Our starting design is a 122-residue nanobody, set against a largely helical face of a phosphopantetheine-binding protein from Streptomyces.

The target: MPLNSARFELTQVRADILSLLGEHIPVQEGVPDDEDLSARGLTSMAIVALIYSIEDHFEVEIPESQMQLRNFLTVKGITEIVLANQR

The starting binder: EVQLQASGGGLVQAGGSLRLSCAASGSNFTFYSYAWYRQSPGKERELVAKSRGRRTYYADSVKGRFTISNDAAKNTVDLQMNSLKPEDTAVYYCNAEPGRVVRLFLGAKDVWGQGTQVTVSS

Computed backbone of the complex, before any changes:
Amino acid sequence: MPLNSARFELTQVRADILSLLGEHIPVQEGVPDDEDLSARGLTSMAIVALIYSIEDHFEVEIPESQMQLRNFLTVKGITEIVLANQR
Amino acid sequence: EVQLQASGGGLVQAGGSLRLSCAASGSNFTFYSYAWYRQSPGKERELVAKSRGRRTYYADSVKGRFTISNDAAKNTVDLQMNSLKPEDTAVYYCNAEPGRVVRLFLGAKDVWGQGTQVTVSS
């Protein structure tokens, strides 16, 4: 399935986000969608790295208006941002 | 935060070559774009070359003669300068520009290295 022009489905987006998060925090035992990821040790620097990975993987550009810490503290928030910025 | 140390300047005859090197230390190298600027006496500082991801950017006056290159393994950004002309005489500065995310999320600002003098004699 070509990724360059393909719209990502919610389940795949979430799975990919968890894979990217796993480079920074533990995700092996599952992560509730609304859990505060800072409680698992997600730092501001890790969020920056995660955003770069998200933009590269999903081929999206997250707008400045959505570059707020609260938008990246939960799996749900991150998933919603990706879905909203797909073509 | 990234810190920059430039080196490799010197005196060279017209037609010669020099390689400038900018060592970056501290923060994550990949969060910044790197550039070389120069300033000659009586002139404004000008962008010479910029490396942003896989894209490179050159001032018209140096195209085909200068090459900017990154080495993320060594955390260096080099400027290979060939076919040097007296007009290339200047103090050369390396610069690290924070990427959009780092700038917006962490408030990062541009970082400048110390200048290194390049003098090209006729």

Every structure and outcome here is a computer prediction, with nothing measured at the bench. Residues are numbered sequentially along each chain, not by an antibody scheme.

From the binder's CDR1 loop, Phe31 rests on target Met45, Val48, Ala49 and Tyr52. In CDR3, Val101, Val102 and Leu106 lie along the same helix, Leu104 and Phe105 reach the loop around target Met67, and Arg100 pairs with target Glu55. Each mutant is made from, and compared with, the best so far, our working design.

Does R100E leave binding unchanged? Besides its salt bridge to Glu55, the arginine touches target Glu61 and hydrogen-bonds to the Ile62 backbone. No, predicted binding goes down, and we keep arginine. No reliable pose emerges, but glutamate is probably repelled by these acidic neighbors.

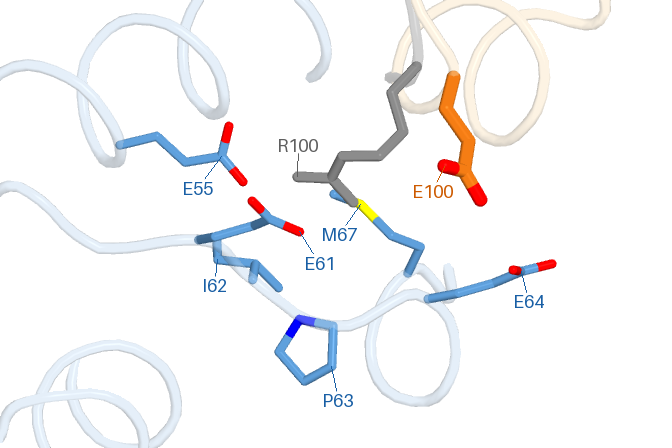
R100E laid onto the earlier pose near target Glu55, Glu61 and Ile62, with the old side chain gray, the new one orange and target residues blue. In every panel, a dashed line is a polar contact in that particular model; only those that persist from model to model count as bonds in the text.

Were the binder to carry V102Y, replacing a valine that touches target Tyr52, how would it fare? Far better, by prediction, and this becomes the working design. The tyrosine lies against target Met45 and Val48, while binder Leu106 shifts from Met45 to Ser44. A broad ring plausibly covers this nonpolar patch better than a short branch.

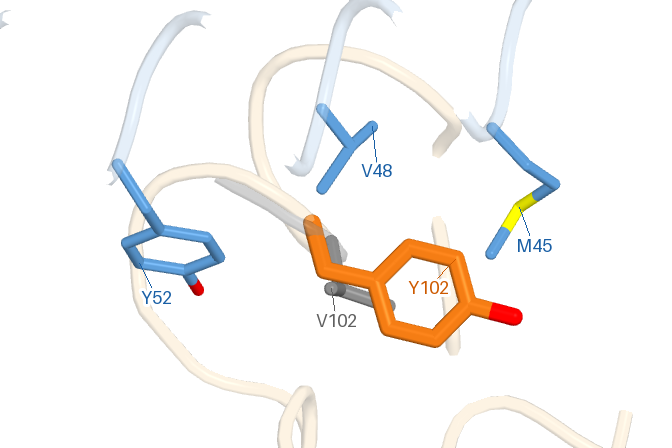
V102Y beside target Met45, Val48 and Tyr52.

Does R100L affect binding, given the arginine's links to target Glu55, Glu61 and Ile62? It seems to: modelled binding weakens, so arginine stays. Leucine touches target Glu64 instead, and binder Leu104 loses target Met67. In this setting, the new packing apparently does not repay the lost contacts.

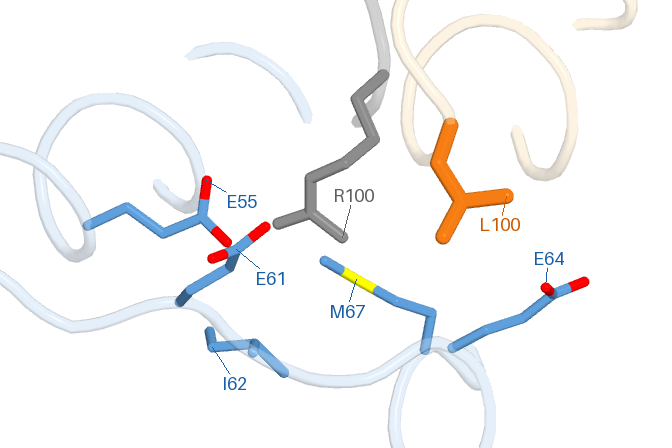
R100L among target Glu55, Glu61, Ile62 and Glu64.

Would you class F31W, which enlarges the ring on target Met45, Val48, Ala49 and Tyr52, as affinity-enhancing, affinity-reducing or neutral? Strongly reducing, the prediction says, and we set it aside. The mutant cannot be placed with confidence; perhaps tryptophan is too bulky here.

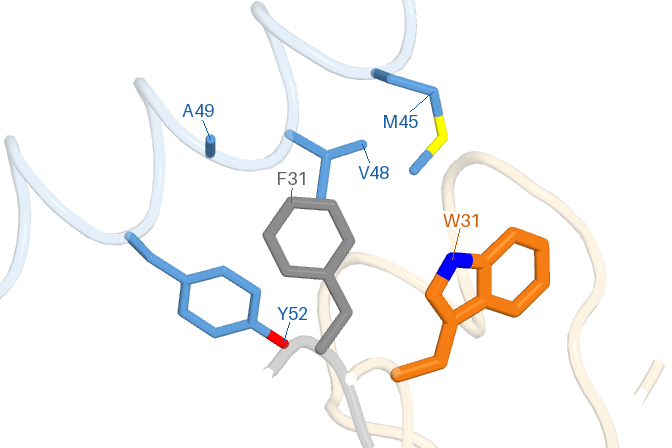
F31W with target Met45, Val48, Ala49 and Tyr52.

How, does Y102I fare, with isoleucine replacing the ring on target Met45 and Val48? Far worse than the working design, as computed. Isoleucine only grazes those residues and Tyr52, and binder Val101 loses its backbone hydrogen bond to target Tyr52. Being nonpolar is apparently not enough.

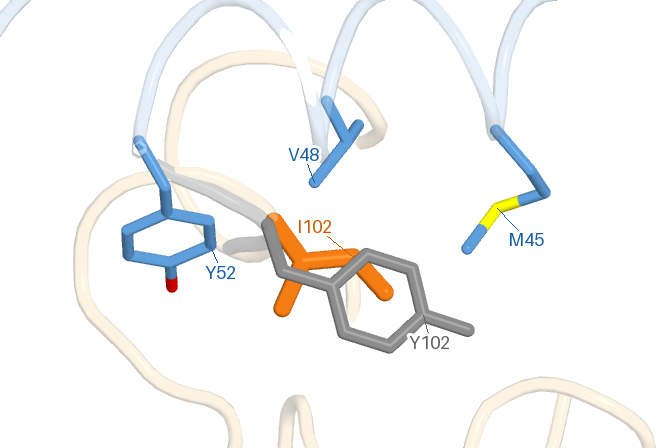
Y102I facing target Met45, Val48 and Tyr52.

Would Y102F, removing just the hydroxyl from that ring on target Met45 and Val48, outcompete the working design? Plausibly not; the predictions are evenly matched, and tyrosine stays. Phenylalanine keeps both contacts and adds a backbone hydrogen bond to target Tyr52. This suggests that the ring matters and the hydroxyl is dispensable.

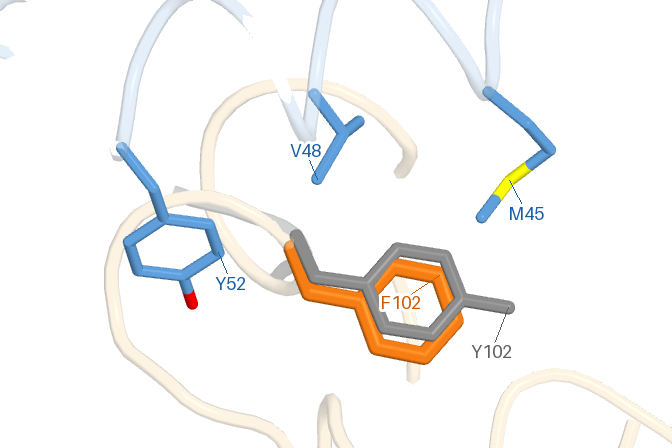
Y102F against target Met45, Val48 and Tyr52.

Do R100K, Y102I and A108S together leave binding unchanged? The arginine engages target Glu55, Glu61 and Ile62, the tyrosine covers Met45 and Val48, and the alanine has no steady partner. No, predicted binding drops sharply, and none is kept. There is no trustworthy pose to inspect. Y102I was damaging alone and may explain the drop, leaving the other mutations unjudged.

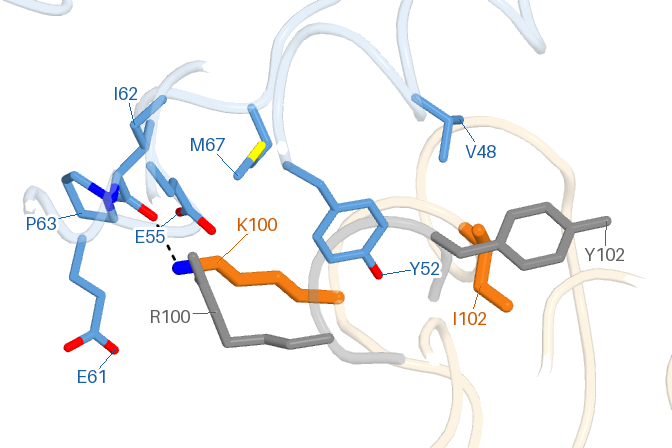
R100K and Y102I near target Val48, Tyr52, Glu55 and Glu61.

How would a binder carrying V101I, F105Y and L106W fare? The valine meets target Val48, Ile51, Tyr52 and Met67; the phenylalanine nestles among Ile47, Val48, Ile51, Met67, Gln68, Leu69 and Phe72; the leucine touches Ser44 and Val48. We expect it to bind far worse than the working design. Its placement is uncertain. Every side chain grows, so crowding is plausible, but no single mutation can be blamed.

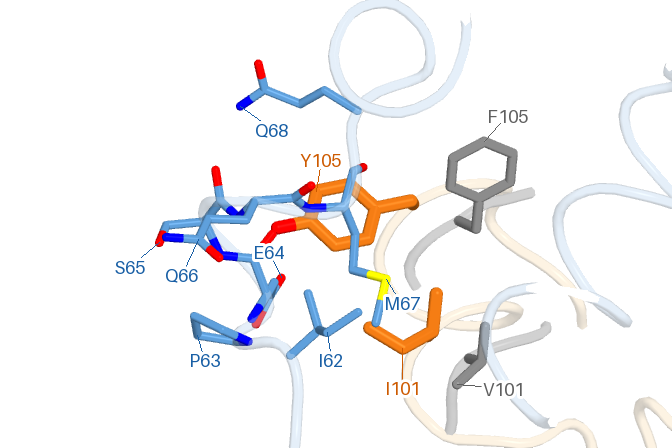
F105Y and V101I laid onto the earlier pose, beside the target stretch from Ile62 to Gln68.

Does L106Q, at the leucine touching target Ser44 and Val48, affect binding? It seems to: computed binding weakens greatly, and leucine stays. Glutamine contacts target Met45 instead, while binder Asn28 loses touch with that methionine. A polar amide is probably a poor cover for target Val48.

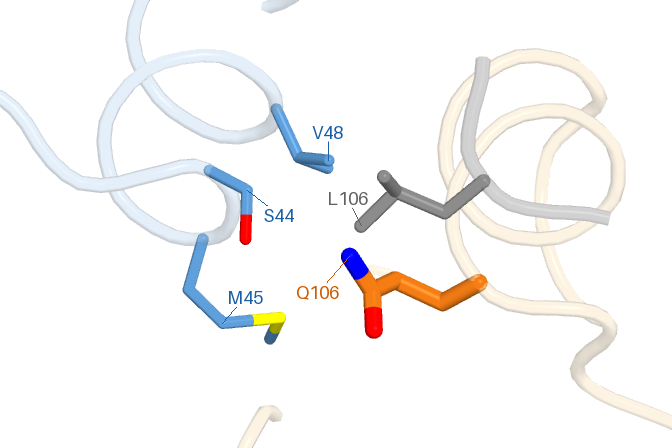
L106Q by target Ser44, Met45 and Val48.

Is L104G, which removes the side chain lying on target Glu64 and Met67, enhancing, reducing or neutral? It greatly reduces predicted affinity and is dropped. With no dependable pose, we can only suspect that glycine sacrifices packing and makes the loop too flexible.

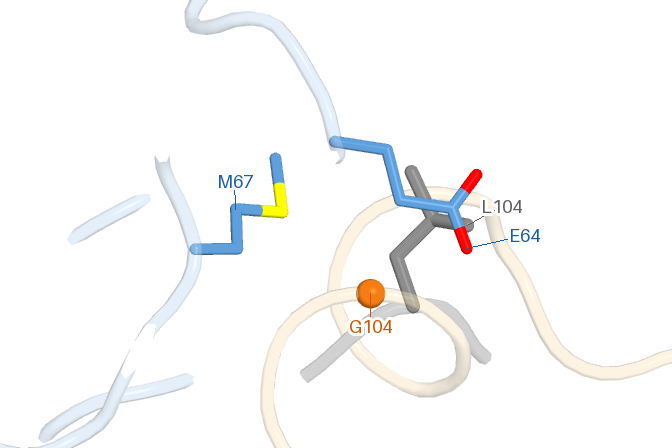
L104G next to target Glu64 and Met67.

How does V101P compare with the working design? This valine sits against target Val48, Ile51, Tyr52 and Met67, with a backbone hydrogen bond to Tyr52. The mutant is predicted to fare better, and we carry it forward. Proline keeps that packing but loses the hydrogen bond, while the backbones of binder Phe31 and Gly99 now bond to target Tyr52. Its ring may hold the loop in a favorable shape, although some contacts lapse, including binder Tyr102 with target Met45.

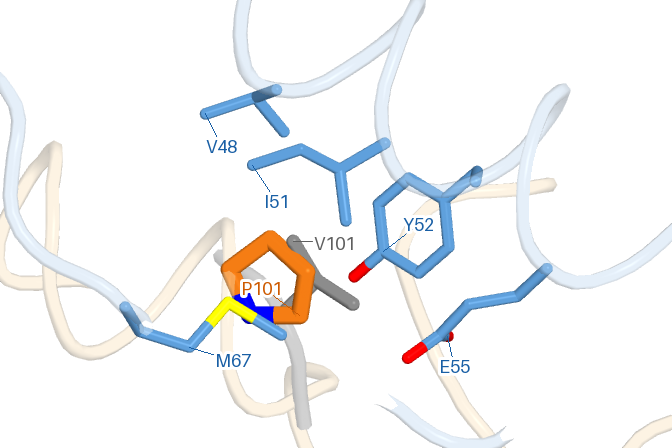
V101P amid target Val48, Ile51, Tyr52 and Met67.

Would N28H, at a CDR1 asparagine that only brushes target Met45, outcompete this working design? Plausibly not; they look level in the prediction, so asparagine remains. Histidine does settle against the methionine, but this contact seems to be worth little.

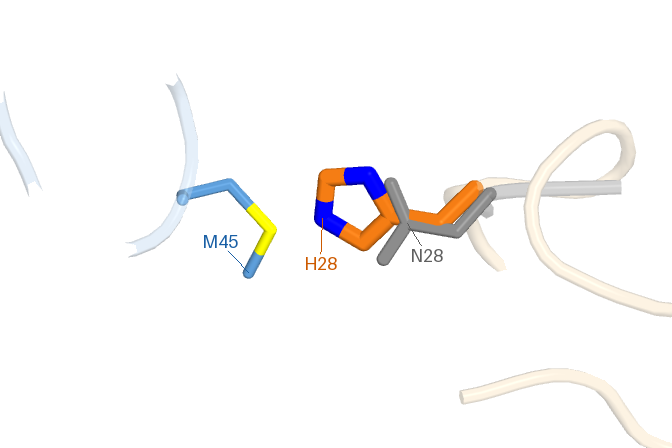
N28H alongside target Met45.

Does F31E leave binding unchanged? The phenylalanine covers target Met45, Val48, Ala49 and Tyr52, and its backbone bonds to Tyr52. No, modelled binding goes down, and we keep the ring. Glutamate finds no steady partner, and binder Gly99 loses its bond to target Tyr52. Binder Arg55 gains a salt bridge to target Glu59, while binder Arg103 loses one to target Glu64. A charge likely suits this nonpolar patch poorly.

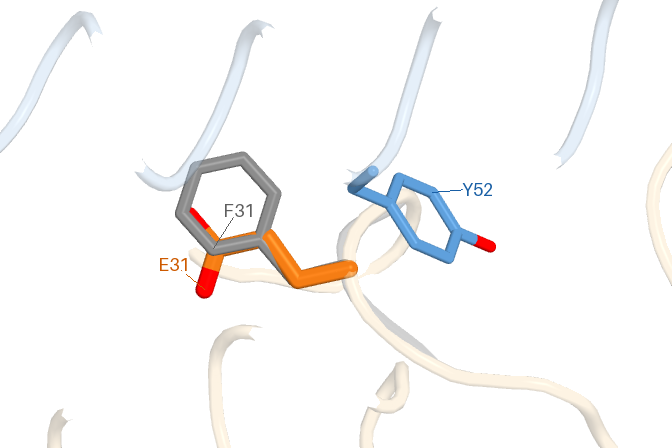
F31E near target Tyr52, with the old binder laid onto the new pose.

Suppose the binder carried G99S, P101L and L106E: how would it fare? The glycine's backbone bonds to target Tyr52, the proline meets Val48, Ile51, Tyr52 and Met67, and the leucine now touches Met45 and Val48. Far worse than the working design, by prediction. No convincing pose is found. A charge on nonpolar surface or an altered loop shape could be responsible, but we cannot separate them.

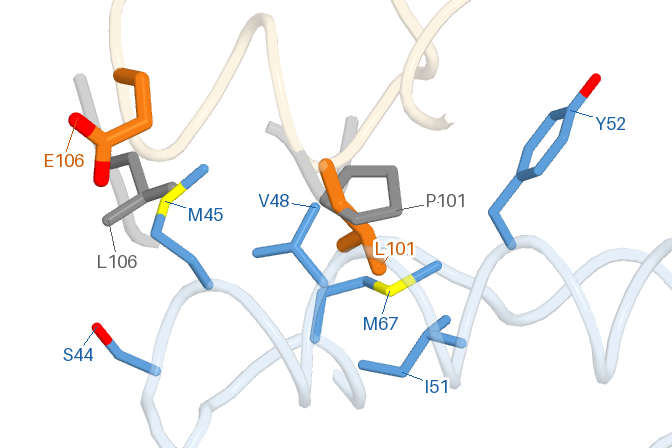
P101L and L106E with target Met45, Val48, Ile51, Tyr52 and Met67.

Do F31A, Y102L and R103H together affect binding? The phenylalanine lies on target Met45, Val48, Ala49 and Tyr52, the tyrosine on Val48 and Tyr52, and the arginine pairs with Glu64. They seem to: predicted binding weakens, and none is kept. Alanine scarcely reaches target Ala49 and Tyr52, leucine retains only Val48, and histidine makes no lasting contact. Lost aromatic cover and the lost salt bridge may both contribute.

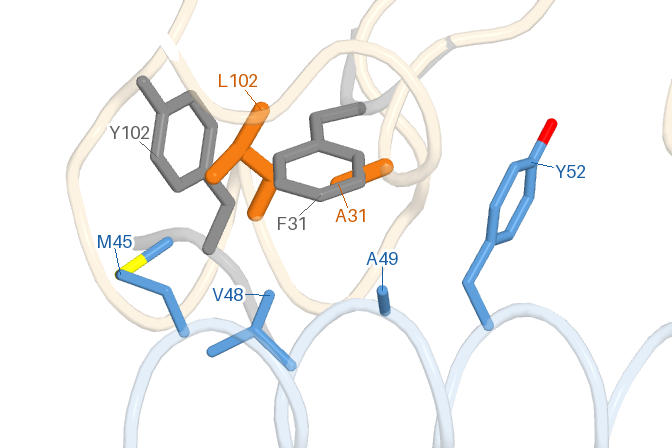
F31A and Y102L over target Met45, Val48, Ala49 and Tyr52.

How would you classify the mutant combining R100L, L104T and F105L? The arginine now forms salt bridges with target Glu55 and Glu61 and contacts Ile62 and Met67. The leucine touches target Glu64 and Met67, and the phenylalanine meets Val48, Ile51, Met67, Gln68, Leu69 and Phe72. It is affinity-enhancing, as computed, and becomes the working design.

Binder Leu100 lies on target Glu64 and Met67, Thr104 on Met67, and Leu105 on Val48, Met67, Gln68 and Leu69. Binder Tyr102 regains target Met45, while binder Arg103 loses its salt bridge. Recall that R100L alone, before the proline arrived, was unfavorable. The new side chains may fit around target Met67 as a group, and none can take the credit alone.

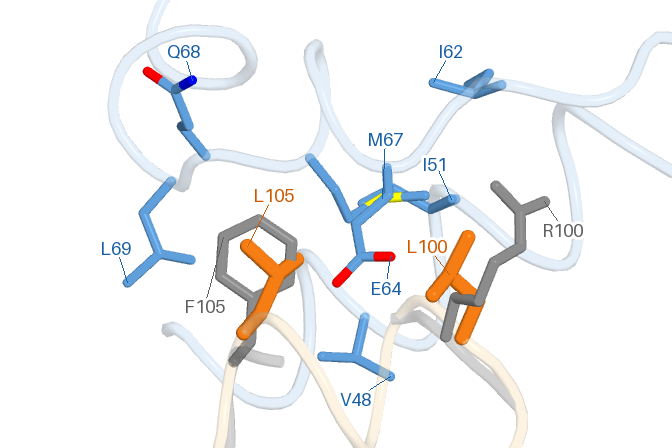
F105L and R100L among target Val48, Glu64, Met67, Gln68 and Leu69.

Briefly, how does L100K fare, putting a charge where leucine touches target Glu64 and Met67? About equally in the prediction, so leucine stays. Lysine keeps target Met67, pairs with Glu61 and bonds to the Ile62 backbone, while binder Thr104 gains a hydrogen bond to target Glu64. These polar contacts may only just repay the cost of shedding water.

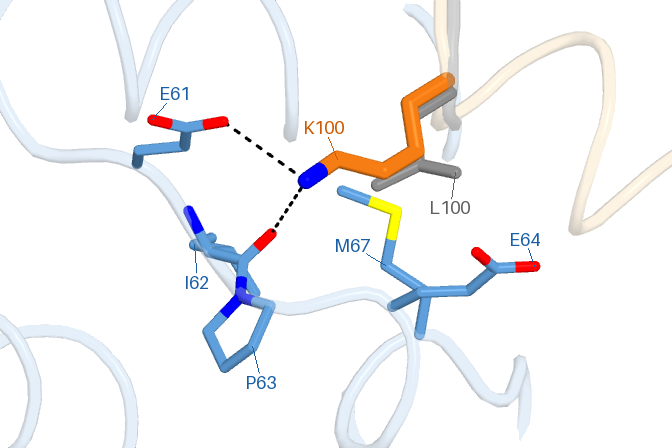
L100K near target Glu61, Ile62, Glu64 and Met67.

Would Y102V, restoring valine where tyrosine covers target Met45 and Val48, outcompete the working design? No, it is expected to lose. Valine reaches only Val48, which again suggests that this patch favors a ring.

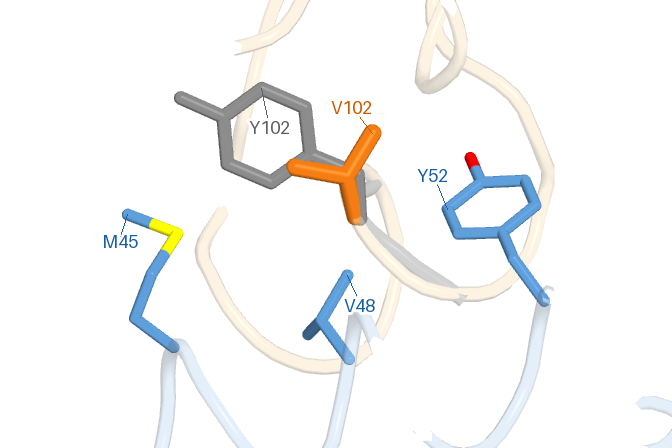
Y102V opposite target Met45, Val48 and Tyr52.

The best design overall therefore carries R100L, V101P, V102Y, L104T and F105L. It is predicted to bind far better than the start, with moderate confidence in its modelled interface.

Its sequence: EVQLQASGGGLVQAGGSLRLSCAASGSNFTFYSYAWYRQSPGKERELVAKSRGRRTYYADSVKGRFTISNDAAKNTVDLQMNSLKPEDTAVYYCNAEPGLPYRTLLGAKDVWGQGTQVTVSS

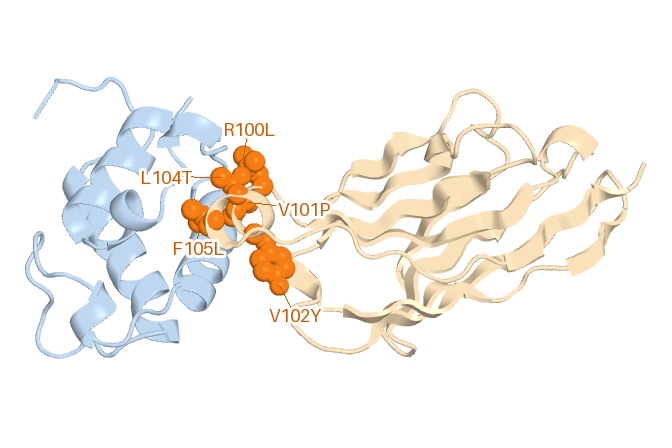
The whole final complex, with the target pale blue, the binder pale orange and the side chains that differ from the start as orange spheres.

So what does this target want? The predictions favor nonpolar cover over its Met45, Val48 and Tyr52, supplied by the binder's phenylalanine at 31, tyrosine or phenylalanine at 102, and leucine at 106. They favor proline at 101, accompanied by backbone hydrogen bonds from binder Phe31 and Gly99 to target Tyr52. Around target Met67, they favor binder Thr104 and Leu105 together with leucine or lysine at 100, where a salt bridge then appears optional.

They disfavor glutamate at binder positions 31 and 100, tryptophan at 31, valine or isoleucine at 102, glycine at 104 and glutamine at 106. They also advise judging each mutation alongside its neighbors, since the same leucine at 100 appears in both a losing mutant and a winning one.